The site on this Dictyostelium peptidylprolyl isomerase posed a mixed chemical problem. It offered a cluster of aromatic and aliphatic side chains to bury, but also an aspartate, arginines and loop backbone, polar groups that are costly to take out of water without a partner. The binder was an antibody Fv, numbered here sequentially along each chain. All structures and outcomes below were model predictions, untested by experiment.

Target sequence: MIGIVSKLIRQGTGKQALKGNLVTVHYTGKLDNNEGKKFDSSRDRSTPFSFVLGNSQVIKGWDEGVLNKKEGDLIELTIPPEFGYGNRAIGPIPAGSTLFFEVELLKVDQK

Starting Fv, the first lead: VH: QVQLVESGGGLVKPGGSLRLSCAASGFTISSYDMTWIRQAPGQGLEWVSYIDHWNGATYYADSVKGRFTISRDNAKNSLFLQMNSLRVEDTAVYYCARRHYLIDDTVWGQGTTVTVSS VL: DIQMTQSPSSLSASVGDRVTITCRASQSISDYLNWYQQKPGKAPKLLIYAADSLESGVPSRFSGSGSGTDFTLTISSLQPEDFATYYCQQDYDSVRWTFGQGTRLEIK

## Round 1: heavy-chain L102W

Heavy-chain L102, in CDR-H3, sat among the target's Y27, F49, W62 and F101. With tryptophan there, predicted target engagement fell far below that of the current lead. The model could not place the variant confidently, so there were no contacts to read. Most likely this aromatic pocket had room for leucine but not for a rigid indole.

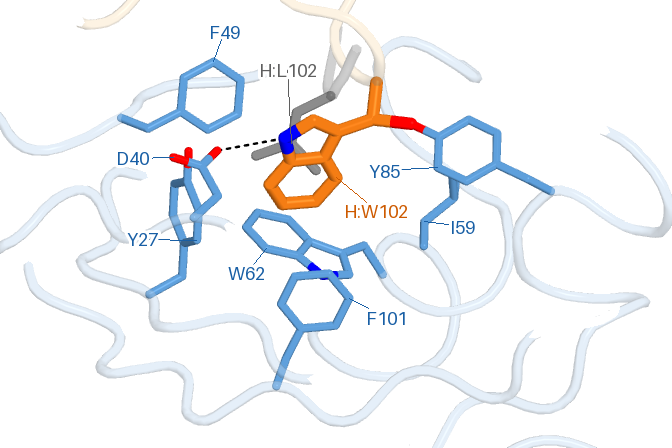
Heavy-chain L102W near target Y27, F49, W62 and F101, with the old side chain gray, the new one orange and target residues blue. In every panel, a dashed line is a polar contact in that particular model; the text follows the consensus of the predictions, so the two can differ.

## Round 2: heavy-chain Y101L

Heavy-chain Y101 lay against target F39, D40, Y85, I90 and I93, hydrogen bonded to D40, and bonded through its backbone to Y85. The leucine variant was expected to bind less avidly than the current lead. It kept only the backbone bond and the I90 contact. Heavy-chain H53 and W54 picked up D40, and H100 bonded to target Y27, but this apparently did not replace a ring with a polar tip.

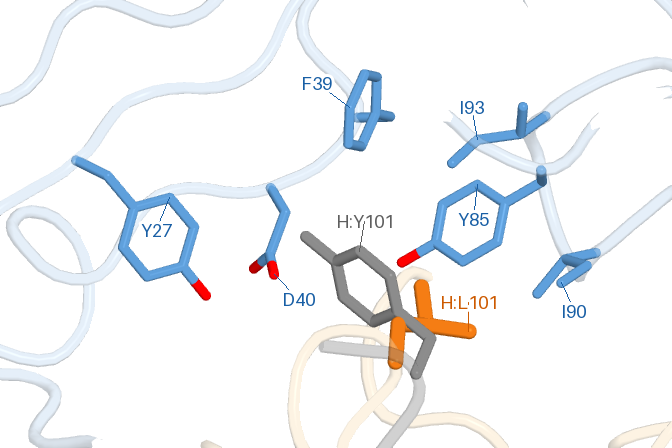
Heavy-chain Y101L with target F39, D40, Y85, I90 and I93.

## Round 3: heavy-chain Y101I, light-chain S30D

Isoleucine replaced the same tyrosine, while light-chain S30, which had no steady target contact, became aspartate. The variant showed a predicted affinity loss. Like leucine, I101 held only I90 and the backbone bond to Y85, and D30 found no partner. Heavy-chain H53 and W54 again engaged D40, and H100 met target F49. The missing tyrosine was the likelier cause, though the mutations were not separated.

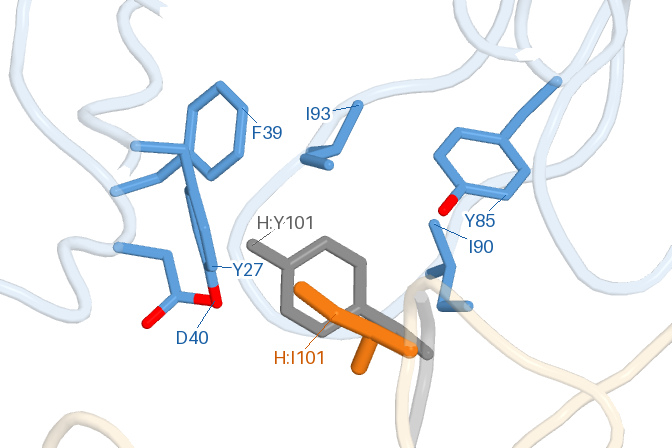
Heavy-chain Y101I with target F39, D40, Y85, I90 and I93.

## Round 4: heavy-chain Y101T/I103L

This round paired threonine at 101 with leucine in place of heavy-chain I103, which had rested on target F49, F51 and Q57. Modelled engagement was reduced relative to the current lead. No reliable pose emerged. Threonine was probably too short to cover the tyrosine's surface, and the effect of I103L alone remained unknown.

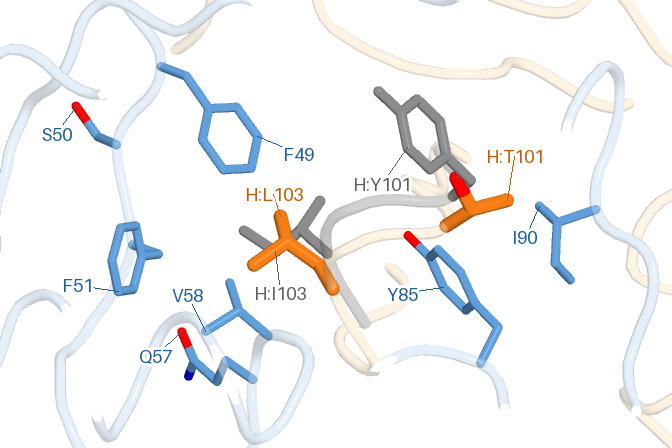
Heavy-chain Y101T/I103L with target F49, F51, Q57, Y85 and I90.

## Round 5: heavy-chain R99Y

Heavy-chain R99, in CDR-H3, held a positive charge close to target R88. The R99Y binder was predicted to bind about as avidly as the current lead. Tyrosine removed the like-charge pairing and hydrogen bonded to R88, so the contacts did not explain the tie. The mutation was not kept.

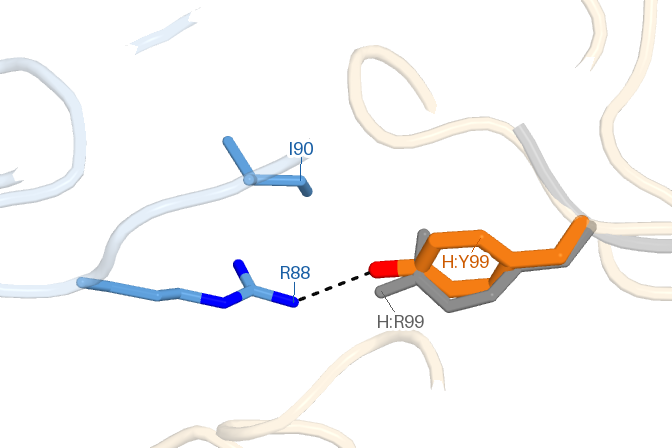
Heavy-chain R99Y with target R88 and I90.

## Round 6: heavy-chain S31D/Y101L

Heavy-chain S31, in CDR-H1, touched and hydrogen bonded to target R45. It became aspartate, alongside another Y101L. The pair gave a large predicted affinity loss. The variant had no dependable pose. Y101L had already hurt alone, but no contacts were available to explain the deeper drop.

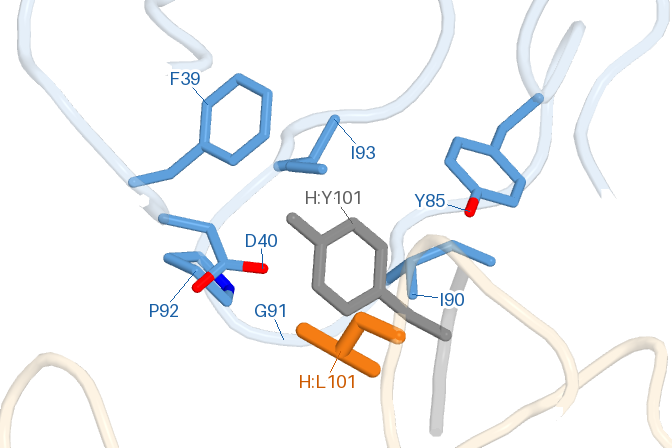
Heavy-chain Y101L with target F39, D40, Y85, I90 and I93.

## Round 7: light-chain Y32L

Light-chain Y32, in CDR-L1, lay against target R88 and hydrogen bonded to it. Leucine reduced computed engagement relative to the current lead. It still touched R88, without the hydrogen bond. Aromatic faces pair well with arginine's flat, charged guanidinium, so losing the ring may have been the main cost.

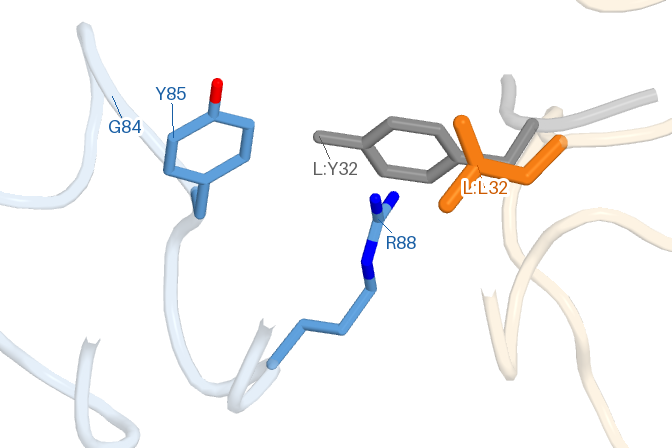
Light-chain Y32L with target G84, Y85 and R88.

## Round 8: light-chain Y92R

Light-chain Y92, in CDR-L3, also leaned on target R88 and bonded to it through its backbone. The arginine variant was expected to bind far less avidly than the current lead. Its placement was uncertain. Trading a ring for another positive charge beside R88 plausibly disrupted that edge of the interface.

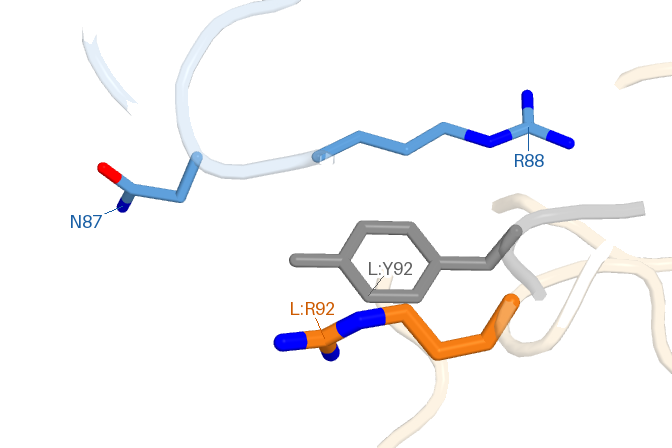
Light-chain Y92R with target N87 and R88.

## Round 9: light-chain Y32K/Y92E

Both tyrosines flanking target R88 became charged residues. The result was a predicted affinity loss. E92 kept the packing and backbone bond but formed no salt bridge, while K32 put a like charge near R88. New hydrogen bonds from heavy-chain H53, W54 and H100 to target D40, the F39 backbone and Y27 did not rescue it. Repulsion, the lost rings or both could have been responsible.

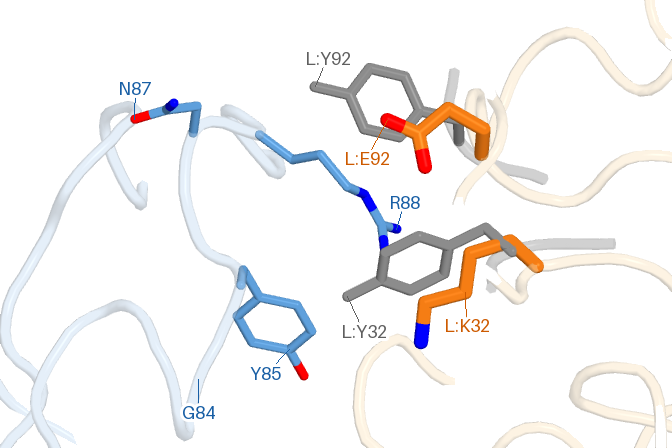
Light-chain Y32K/Y92E with target Y85, N87 and R88.

## Round 10: heavy-chain H53W

Heavy-chain H53, in CDR-H2, only grazed target D40. Tryptophan improved predicted engagement, and the variant became the current lead. W53 settled against D40, and light-chain S94 reached target I90. Meanwhile, heavy-chain S31 stopped packing against R45, heavy-chain W54 left F39, and light-chain Y32 lost its hydrogen bond to R88. The larger ring probably covered underused surface well enough to outweigh those losses.

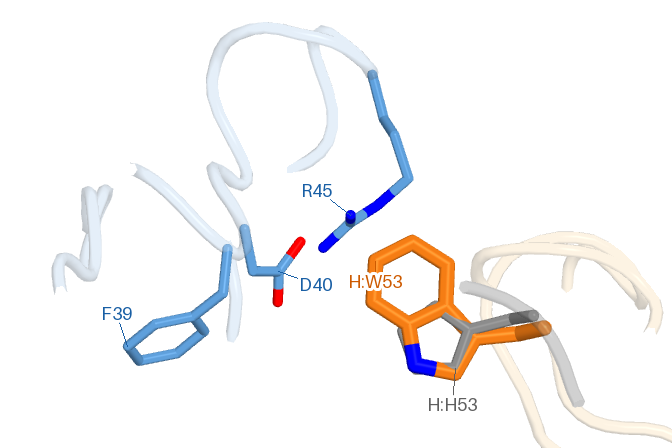
Heavy-chain H53W with target F39, D40 and R45.

## Round 11: heavy-chain S31D, light-chain Y92F

In the new lead, heavy-chain S31 still hydrogen bonded to target R45, and light-chain Y92 held R88 by packing and a backbone bond. With aspartate and phenylalanine in their places, the binder was expected to bind more avidly, and both were carried forward.

D31 lay against R45 in a salt bridge. F92 kept the R88 interactions and added target N87, suggesting that the hydroxyl was dispensable. Either mutation could have driven the gain. S31D had fared badly in round 6, but there it came with Y101L and without W53.

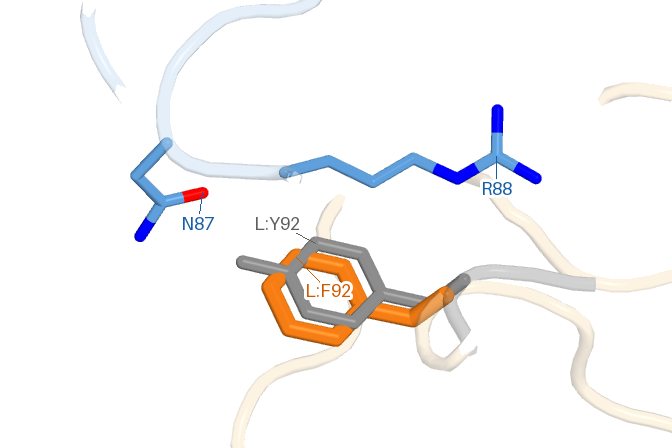
Light-chain Y92F with target N87 and R88.

## Round 12: heavy-chain D52S, light-chain Y32W

Heavy-chain D52, in CDR-H2, had no lasting target contact, and light-chain Y32 now simply rested on R88. Together the mutations gave a predicted affinity gain and a new current lead. S52 stayed clear of the target, while W32 spanned target Y85 and R88. A broader aromatic face helping would fit the losses with leucine and lysine, though an indirect contribution from D52S could not be excluded.

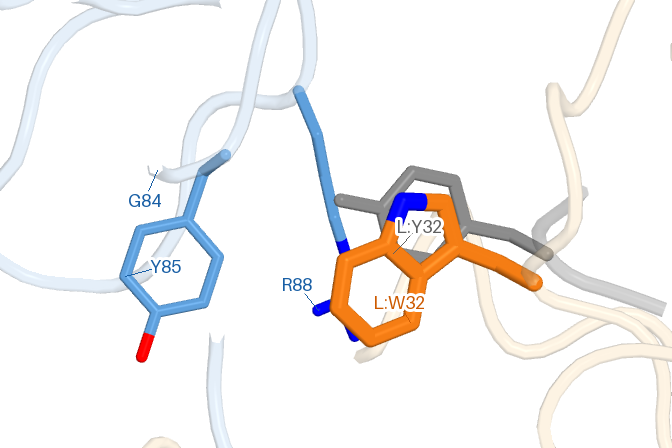
Light-chain Y32W with target G84, Y85 and R88.

## Round 13: light-chain Y49Q/S94E

Light-chain Y49, a framework residue, lay on target Q57 and bonded to the N55 backbone. Light-chain S94, in CDR-L3, brushed R88 and I90. Replacing both lowered modelled engagement relative to the current lead.

Q49 bonded to the S56 backbone instead and gave up the Q57 packing. E94 contacted I90 and bonded to the G91 backbone, but light-chain D91 lost its salt bridge with R88. The new contacts were apparently a poor trade, with neither mutation isolated as the cause.

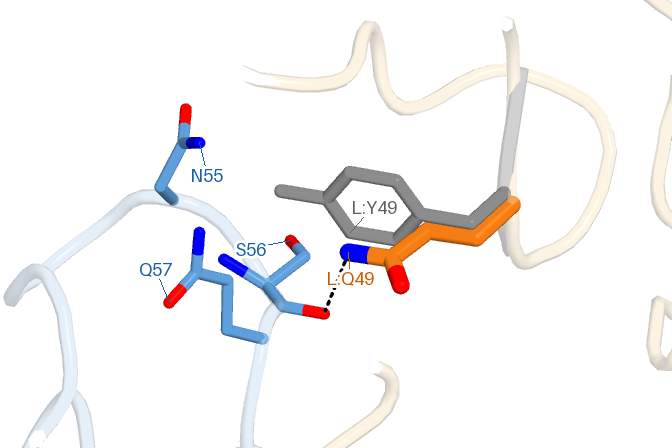
Light-chain Y49Q with target N55, S56 and Q57.

## Round 14: heavy-chain Y101L, light-chain S94A

Y101L returned on the current lead, where the tyrosine contacted target F39, D40, I90 and I93. Alanine replaced the lightly engaged light-chain S94. This binder was predicted to bind less avidly.

This time leucine kept that packing and the backbone bond to Y85, but lacked the hydrogen bond to D40. A94 only skimmed R88, and light-chain Y49 gained a bond to N55. As in round 2, hydrophobic contact seemed insufficient without tyrosine's ring and hydroxyl, although S94A may have contributed.

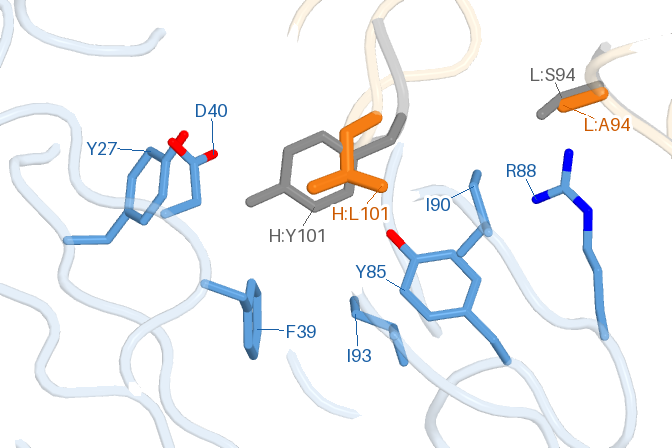
Heavy-chain Y101L and light-chain S94A with target F39, D40, R88, I90 and I93.

## Round 15: heavy-chain S30R, light-chain S30E

Neither serine made steady contact with the target. The variant came out at predicted affinity parity with the current lead and was not adopted. Heavy-chain R30 remained unengaged, and light-chain E30 bonded to the backbone of target N87. Such a peripheral bond may have done little more than replace one to water.

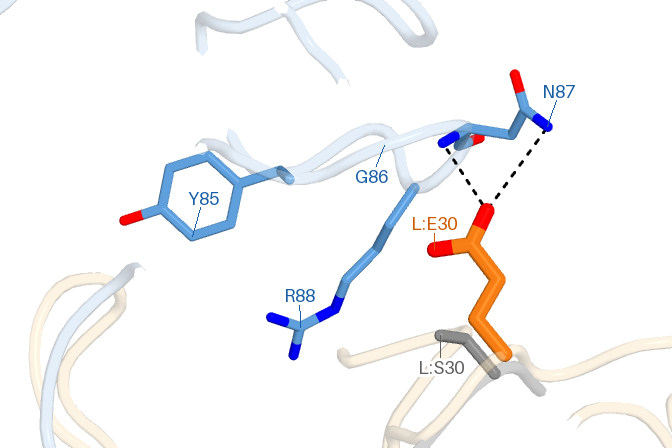
Light-chain S30E with target Y85, G86, N87 and R88.

## What the predictions favored

The best design came from round 12 and carried heavy-chain S31D/D52S/H53W and light-chain Y32W/Y92F. It had a confidently modelled interface and was predicted to bind far better than the starting Fv.

Final Fv: VH: QVQLVESGGGLVKPGGSLRLSCAASGFTISDYDMTWIRQAPGQGLEWVSYISWWNGATYYADSVKGRFTISRDNAKNSLFLQMNSLRVEDTAVYYCARRHYLIDDTVWGQGTTVTVSS VL: DIQMTQSPSSLSASVGDRVTITCRASQSISDWLNWYQQKPGKAPKLLIYAADSLESGVPSRFSGSGSGTDFTLTISSLQPEDFATYYCQQDFDSVRWTFGQGTRLEIK

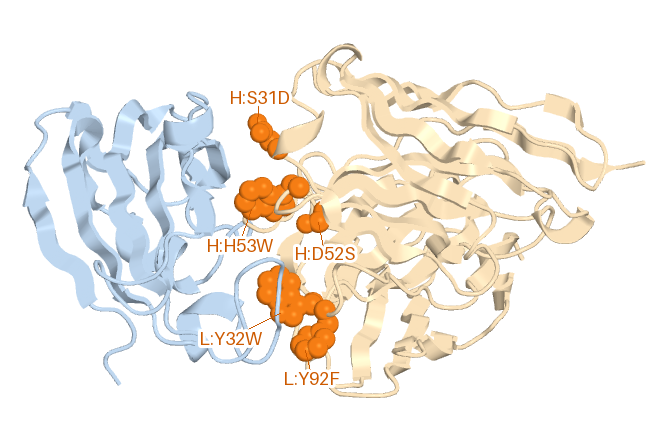
The final complex, with the target pale blue, the binder pale orange and side chains that differ from the start as orange spheres.

The predictions favored a CDR-H3 core with heavy-chain Y101 reaching target D40, L102 fitting the aromatic pocket and I103 covering F49 and F51. Heavy-chain D104, never varied, paired its backbone with that of target Q57, which light-chain Y49 also contacted.

Around that core, they favored heavy-chain tryptophan at 53 against D40, and aromatic rings at light-chain 32 and 92 around R88. The best design also met the target's arginines with aspartates, heavy-chain D31 at R45 and light-chain D91 at R88, though neither was tested alone.

They disfavored tryptophan at heavy-chain 102, smaller nonaromatic residues at heavy-chain 101, and aliphatic or positive replacements for the rings flanking R88. Extra hydrogen bonds at the rim brought no clear predicted benefit.